User: What is the target, and where does the binder sit?

Model: It is a focadhesin-like protein from neognath birds, possibly a single domain. The site is mostly helical, with loop segments.

User: These are the starting sequences.

Target: MLGSMPKLRAITLRLMTSLWERQDRIYPELQKYLVMSDTPSLSVDKDAQWEKLIAKAACIRDICRKRPYQHGADMLAAISQVLNECTKPDQASPAAIVLEGLRALCEAEVVSI

Binder, a 65-residue minibinder: SSDEEEAIKLIKNFLKVFKNFDENMEEFEKGLKKQGVDPEKFKKMVKEAIKIFEKLLEKMLKKFS

Predicted structure:
């Protein structure tokens, strides 16, 4: 149900991210909302979907920056998922945000050569 | 191994996405401009990501083969 309501999902992700920044112990619940599949919809509000992608991308970036070693492998998969959704120019901002997360994982050597 | 094959798949998928950004960079820069985001920063991140992931893929394929 939450997956078919992208604006509510965006608000929930932003709230959960703020709570997580205070206490990492809520990470499993945050991760649940982060990877939740969207329900397809014929009349999707593009602005609400964009807001959801932004909230998701920002959450991923923040986790990559603060806890790269604890959650880096999960976040690498999440980055891939978001980037697969960002195939069009109006989705460039969420893509840019998750790339900042990926950069943080590289700097922490979670992704290393 | 299965884990190594999954890692290579993931790296290849990242490269596919990054190359799509690069091949269509003009369109993506227009989108960022409309959203008030610096297109040059995005362009630099995409090119750096391609460079890093191509090197990573090359290293993984050497190790795997």
């Amino acid at each position: 149900m939450l997956g078919s309501m992208p604006k509510l999902r965006a608000i929930t992700l932003r709230l959960m991210t703020s709570l997580w920044e205070r206490q990492d112990r809520i990470y499993p619940e945050l991760q649940k909302y982060l990877v939740m599949s969207d329900t397809p919809s014929l009349s999707v509000d593009k602005d609400a979907q964009w807001e959801k992608l932004i909230a998701k991308a920002a959450c991923i970036r923040d986790i990559c920056r603060k806890r790269p070693y604890q959650h880096g492998a999960d976040m690498l998969a999440a980055i891939s998922q978001v980037l697969n959704e960002c195939t069009k120019p109006d989705q460039a901002s969420p893509a840019a945000i998750v790339l900042e997360g990926l950069r943080a994982l590289c700097e922490a050597e979670v992704v290393s050569i | 191994s299965s884990d190594e094959e999954e890692a290579i798949k993931l790296i290849k998928n990242f490269l596919k996405v990054f190359k799509n950004f690069d091949e269509n960079m003009e369109e993506f820069e227009k989108g960022l401009k409309k959203q008030g985001v610096d297109p040059e920063k995005f362009k630099k991140m995409v090119k750096e990501a391609i460079k890093i992931f191509e090197k990573l893929l090359e290293k993984m394929l050497k190790k795997f083969s």

How should I read the results?

Model: All structures and outcomes are computed, and none has been tested experimentally. Each design edits the binder and is compared with the baseline, the best design so far.

User: What do valine 17 to phenylalanine and phenylalanine 28 to leucine do?

Model: They are predicted to be very damaging. In the binder's first helix, Val17 touches target Leu83, and Phe28 rests against target Lys88, Pro89 and Ala92. The edited binder has no reliable placement, and either edit could be responsible.

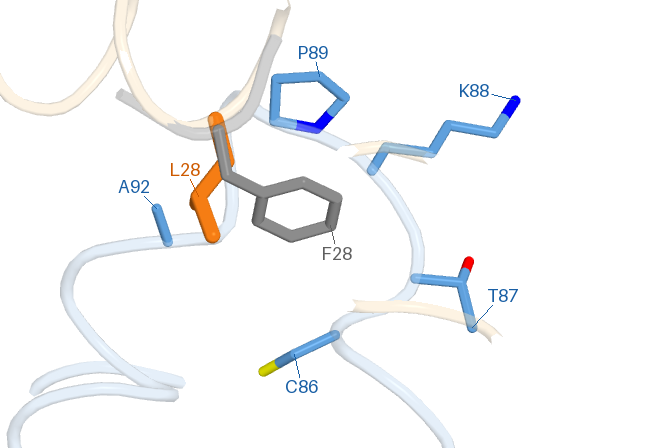
Phenylalanine 28 to leucine, overlaid on the baseline pose near Lys88, Pro89 and Ala92, with the old side chain gray, the new orange and the target blue. Each close-up shows one of several predicted models, with close polar atoms joined by dashes; some don't hold up in repeat predictions, and the text doesn't count them.

User: And asparagine 13 to leucine with leucine 56 to arginine?

Model: This design comes out far behind in the prediction, without a dependable pose. Leucine cannot make Asn13's hydrogen bonds to target Ser80 and Asn84. Arginine adds charge in the second helix, where Leu56 grazes target Val111 and Ser112.

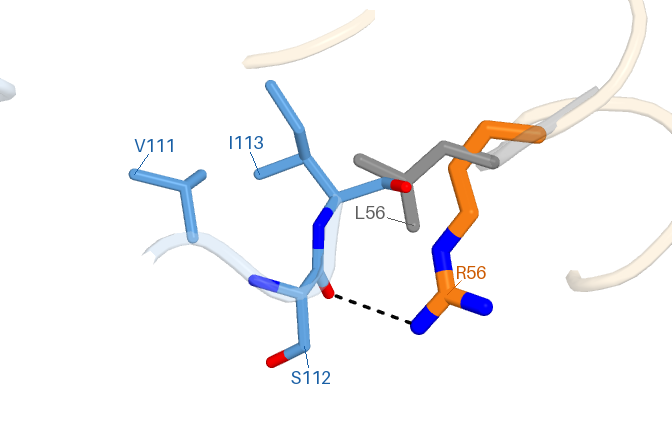
Leucine 56 to arginine beside target Val111, Ser112 and Ile113.

User: What about phenylalanine 28 to leucine with leucine 56 to glutamine?

Model: The pair is predicted to weaken binding greatly. The ring against the target's Lys88–Pro89 loop goes, position 56 turns polar, and the docking becomes uncertain. The effects cannot be separated here.

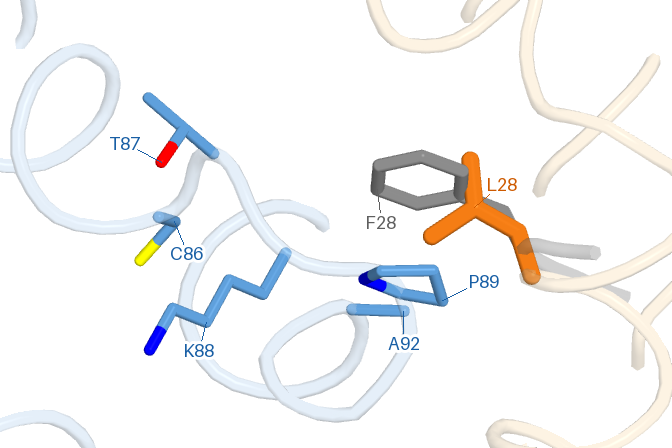
Phenylalanine 28 to leucine near target Lys88, Pro89 and Ala92.

User: Phenylalanine 28 to tryptophan?

Model: It is predicted to be tolerated, about level with the baseline, which stays. The larger ring keeps target Lys88, Pro89 and Ala92 and also reaches Cys86 and Thr87, without evident benefit.

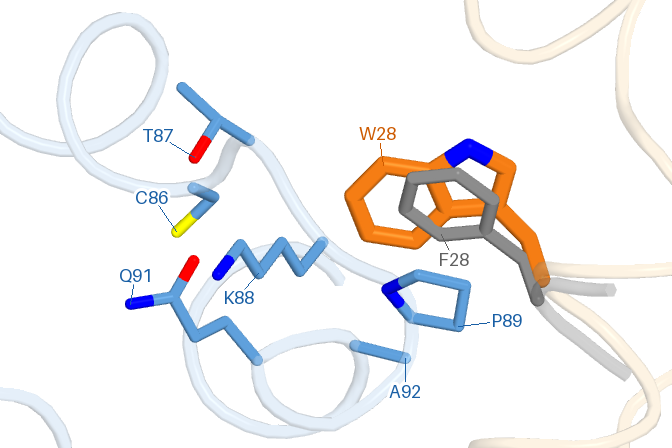
Phenylalanine 28 to tryptophan beside target Cys86 through Pro89 and Ala92.

User: How does leucine 56 to isoleucine fare?

Model: It is predicted to improve binding and joins the baseline. Where leucine only brushes target Val111 and Ser112, isoleucine packs against Ser112 and Ile113. Branching closer to the backbone probably fits this end of the target better.

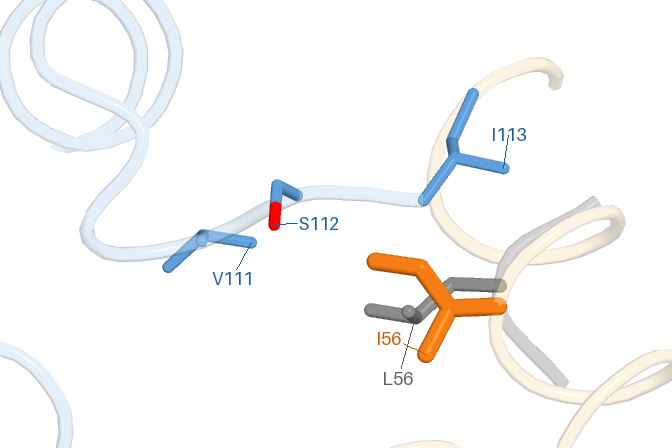
Leucine 56 to isoleucine near target Val111, Ser112 and Ile113.

User: Leucine 32 to isoleucine with lysine 41 to glutamine?

Model: Together they are predicted to impair binding severely, leaving no trustworthy pose. Isoleucine reshapes the side chain lying on target Ala92, and neutral glutamine cannot form Lys41's salt bridge with target Glu100. Either could matter.

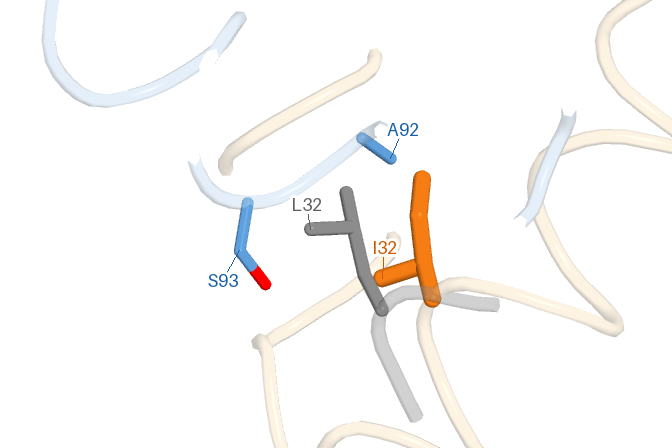
Leucine 32 to isoleucine beside target Ala92 and Ser93.

User: What about phenylalanine 18 to valine with glutamate 48 to aspartate?

Model: The design falls far behind in the prediction and has no clear placement. Phe18 covers target Leu83, Leu99 and Leu102, whereas Glu48 hardly reaches target Arg103. Losing the ring is the likelier cause, though unproven.

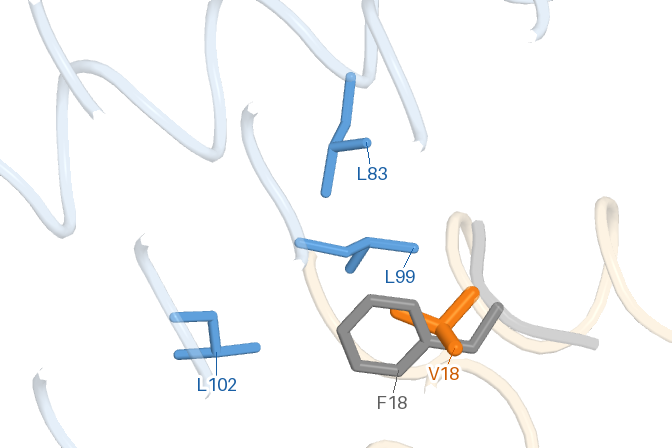
Phenylalanine 18 to valine facing target Leu83, Leu99 and Leu102.

User: Leucine 10 to asparagine with phenylalanine 42 to lysine?

Model: These are predicted to be highly damaging, with no settled pose. Leu10 meets target Leu76, and Phe42 meets target Ala95, Ala96 and Leu99. Both edits put polar groups against nonpolar surface, which is probably costly.

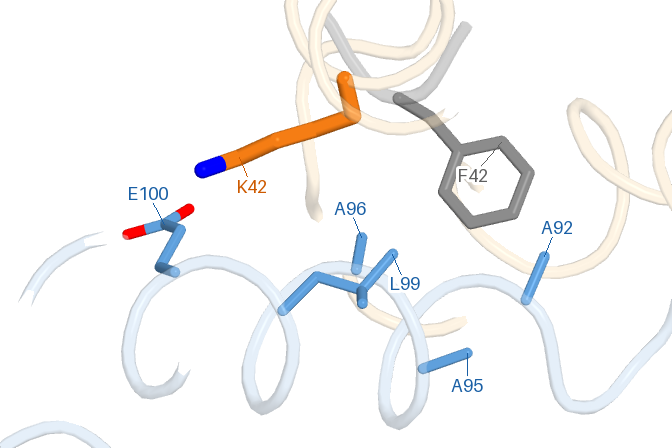
Phenylalanine 42 to lysine, overlaid on the baseline pose near target Ala95, Ala96 and Leu99.

User: And leucine 10 to valine with phenylalanine 18 to leucine?

Model: Binding is predicted to weaken sharply, and the docking is again unresolved. Both side chains stay hydrophobic but shrink, so one or both may fit the target's leucines too loosely.

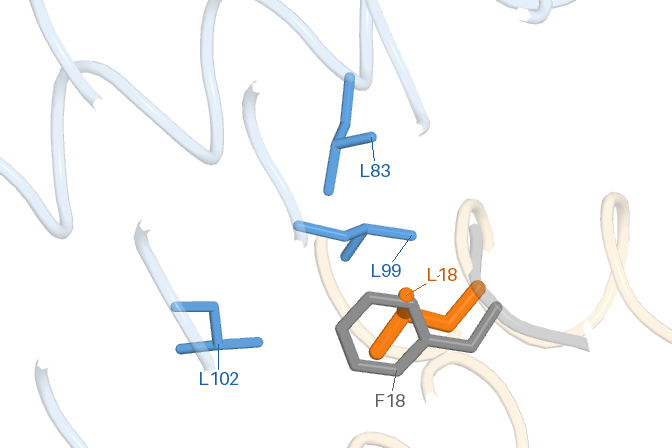
Phenylalanine 18 to leucine facing target Leu83, Leu99 and Leu102.

User: Aspartate 22 to histidine with lysine 41 to glutamate?

Model: The pair is predicted to be advantageous, and both enter the baseline. Binder position 41 trades its salt bridge with target Glu100 for one with Arg103, so this patch offers a partner for either charge. Position 22 has no lasting target contact before or after, but neither edit can be credited alone.

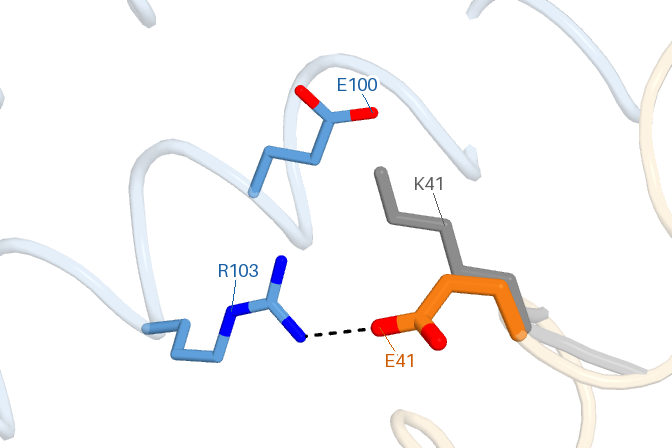
Lysine 41 to glutamate near target Glu100 and Arg103.

User: Leucine 10 to phenylalanine with valine 17 to isoleucine?

Model: This comes out far behind in the prediction. Phe10 extends from target Leu76 to Ala77 and Ser80, and Ile17 still touches target Leu83. However, binder Asn13 loses its hydrogen bond to target Asn84, and binder Ile56 leaves target Ser112. The added bulk may shift the binder.

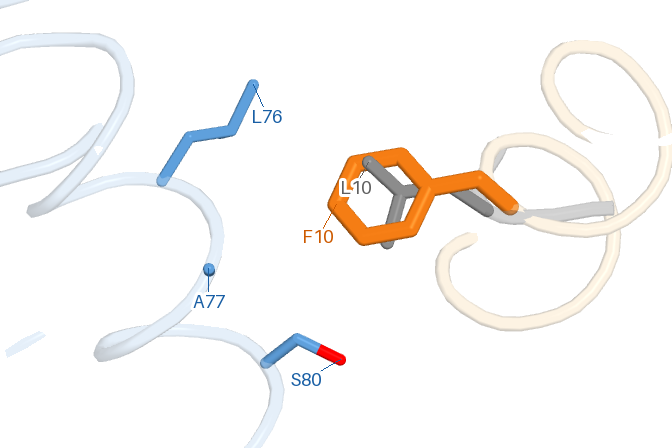
Leucine 10 to phenylalanine beside target Leu76, Ala77 and Ser80.

User: Phenylalanine 28 to glutamate?

Model: It is predicted to impair binding greatly, and no convincing pose remains. Despite target Lys88 nearby, an acid apparently cannot replace a ring lying against Pro89 and Ala92.

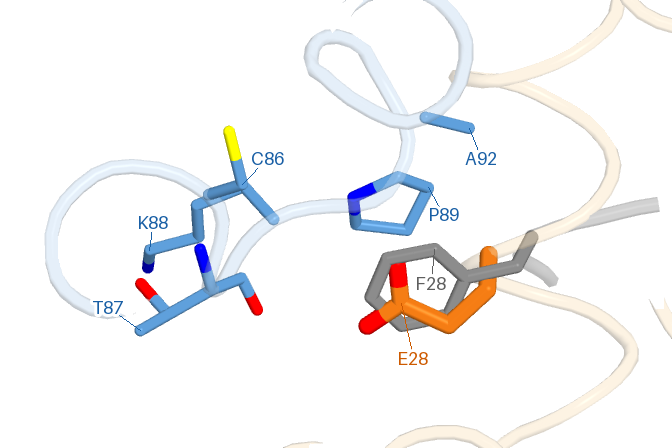
Phenylalanine 28 to glutamate, overlaid on the baseline pose near target Lys88, Pro89 and Ala92.

User: What does asparagine 20 to leucine do?

Model: It is predicted to weaken binding. Asparagine skims target Thr87, while leucine packs against it. That closer contact does not explain the setback.

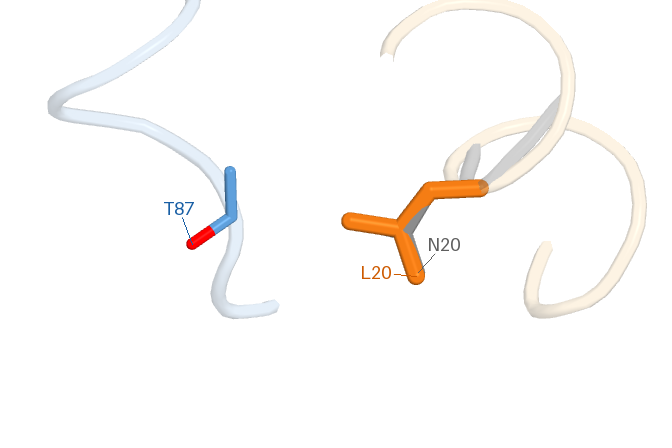
Asparagine 20 to leucine beside target Thr87.

User: Leucine 10 to methionine with lysine 59 to glutamine?

Model: The design comes out behind in the prediction. Met10 keeps target Leu76 and adds Ala77, while Gln59, like the lysine, touches target Ile113. Methionine's flexibility or the lost charge might matter, but the contacts give no clear reason.

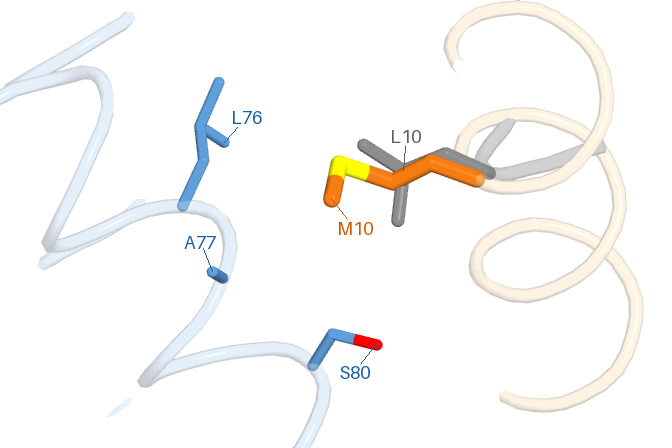
Leucine 10 to methionine near target Leu76, Ala77 and Ser80.

User: Glutamate 27 to tyrosine?

Model: It is predicted to be damaging. Tyrosine keeps target Pro89 and adds Lys88, but binder Phe28 moves off Pro89 toward Thr87, and Asn13's hydrogen bond to target Asn84 disappears. Binder Gln35 gains packing on target Asp90, and binder Lys59 a hydrogen bond to target Ile113's backbone, apparently without compensating.

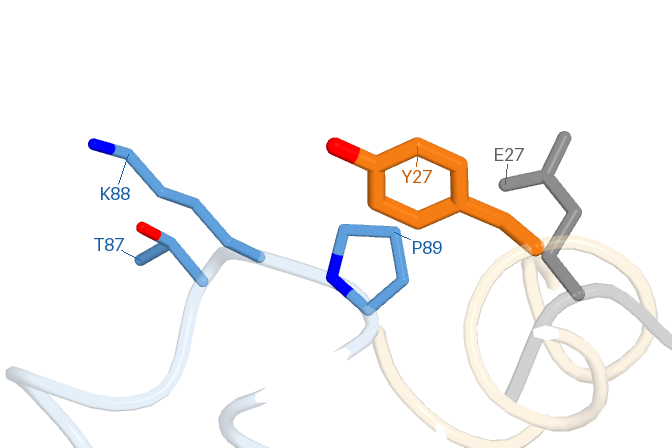
Glutamate 27 to tyrosine beside target Thr87, Lys88 and Pro89.

User: And phenylalanine 28 to leucine alone?

Model: It is predicted to weaken binding drastically, leaving the placement uncertain. Since tryptophan is tolerated while leucine and glutamate are not, the surface around target Pro89 seems to need a broad aromatic face. This edit could account for both earlier designs containing it.

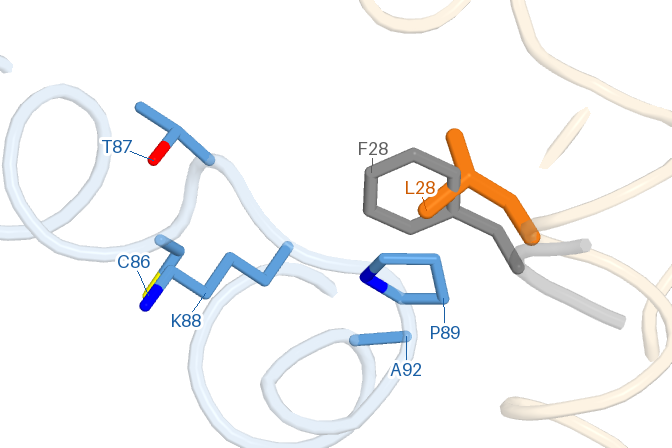
Phenylalanine 28 to leucine against target Lys88, Pro89 and Ala92.

User: Valine 17 to proline?

Model: This lands far behind in the prediction, with no reliable pose. Proline lacks the backbone hydrogen a helix needs, so it probably distorts the segment facing target Leu83.

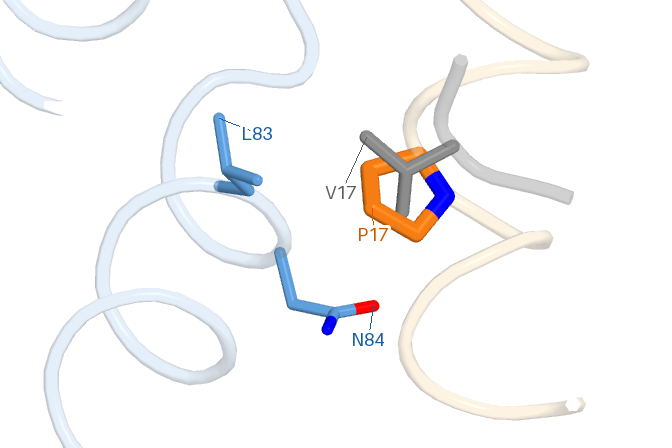
Valine 17 to proline near target Leu83 and Asn84.

User: Valine 17 to phenylalanine with valine 46 to isoleucine?

Model: They are predicted to impair binding heavily, and the docking is undetermined. A ring may crowd target Leu83, while Val46 only brushes target Leu99. Every design enlarging position 17 fares poorly, though each carries another edit.

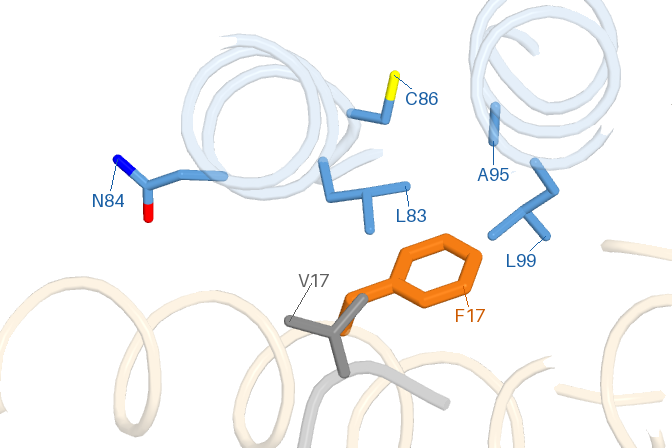
Valine 17 to phenylalanine near target Leu83, Ala95 and Leu99.

User: Valine 37 to tyrosine with alanine 49 to leucine?

Model: The pair is predicted to strengthen binding, and both are kept. In the binder's loop, Val37 scarcely meets target Ser93, whereas Tyr37 packs on Ala96 and Glu100 and hydrogen-bonds to the latter. Ala49 makes no stable contact, but Leu49 reaches target Leu99 and Leu102. Binder Phe14, Phe21 and Gln35 gain packing on target Leu102, Leu99 and Ser93 respectively, while binder Phe42 leaves target Ala95. Both edits plausibly fill unused space, though their shares are unknown.

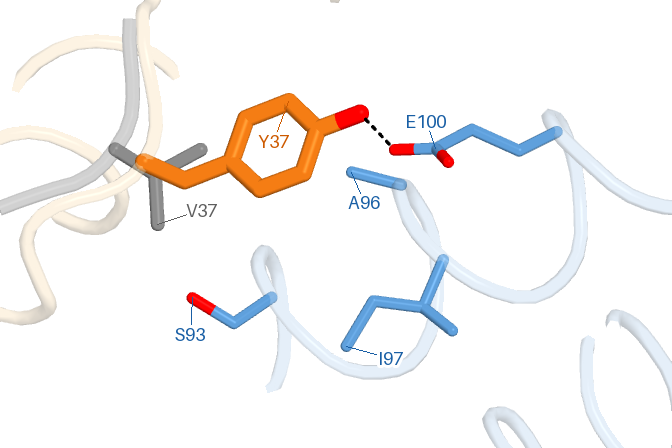
Valine 37 to tyrosine near target Ser93, Ala96 and Glu100.

User: Which design is best overall?

Model: That last one, which comes out far ahead of the start in the prediction, with a confidently modelled interface. It carries His22, Tyr37, Glu41, Leu49 and Ile56.

Final binder: SSDEEEAIKLIKNFLKVFKNFHENMEEFEKGLKKQGYDPEEFKKMVKELIKIFEKILEKMLKKFS

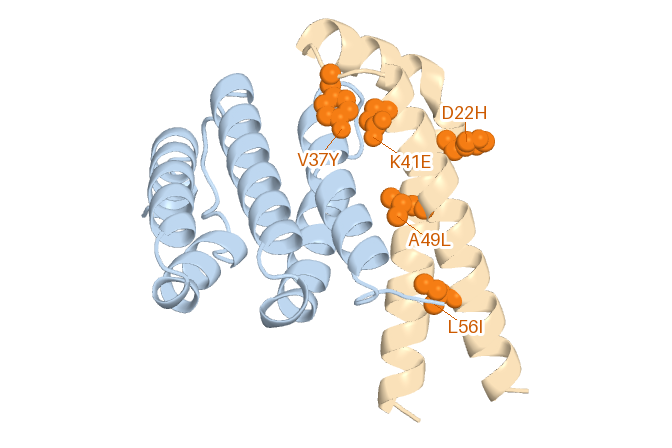
The final complex, with the target pale blue, the binder pale orange and side chains that differ from the start as orange spheres.

User: So what does this target want from a binder?

Model: The predictions favor a hydrophobic center, with binder Phe14, Phe18, Phe21, Phe42, Met45 and Leu49 covering the surface around target Leu83, Ala96, Leu99 and Leu102. They also favor a large aromatic at binder position 28 against target Pro89, and isoleucine at 56 against target Ile113.

Polar partners line the edges of the modelled interface: binder Asn13 with target Asn84, Gln35 with target Asp90 and Ser93, Tyr37 with target Glu100, and Glu41 with target Arg103.

The predictions disfavor leucine or glutamate at binder position 28, proline at 17, leucine at 20 and tyrosine at 27. Less certainly, because those edits come in pairs, they favor keeping Leu10, Val17, Phe18 and Phe42. Extra contact alone is not enough, especially when existing packing or hydrogen bonds are lost.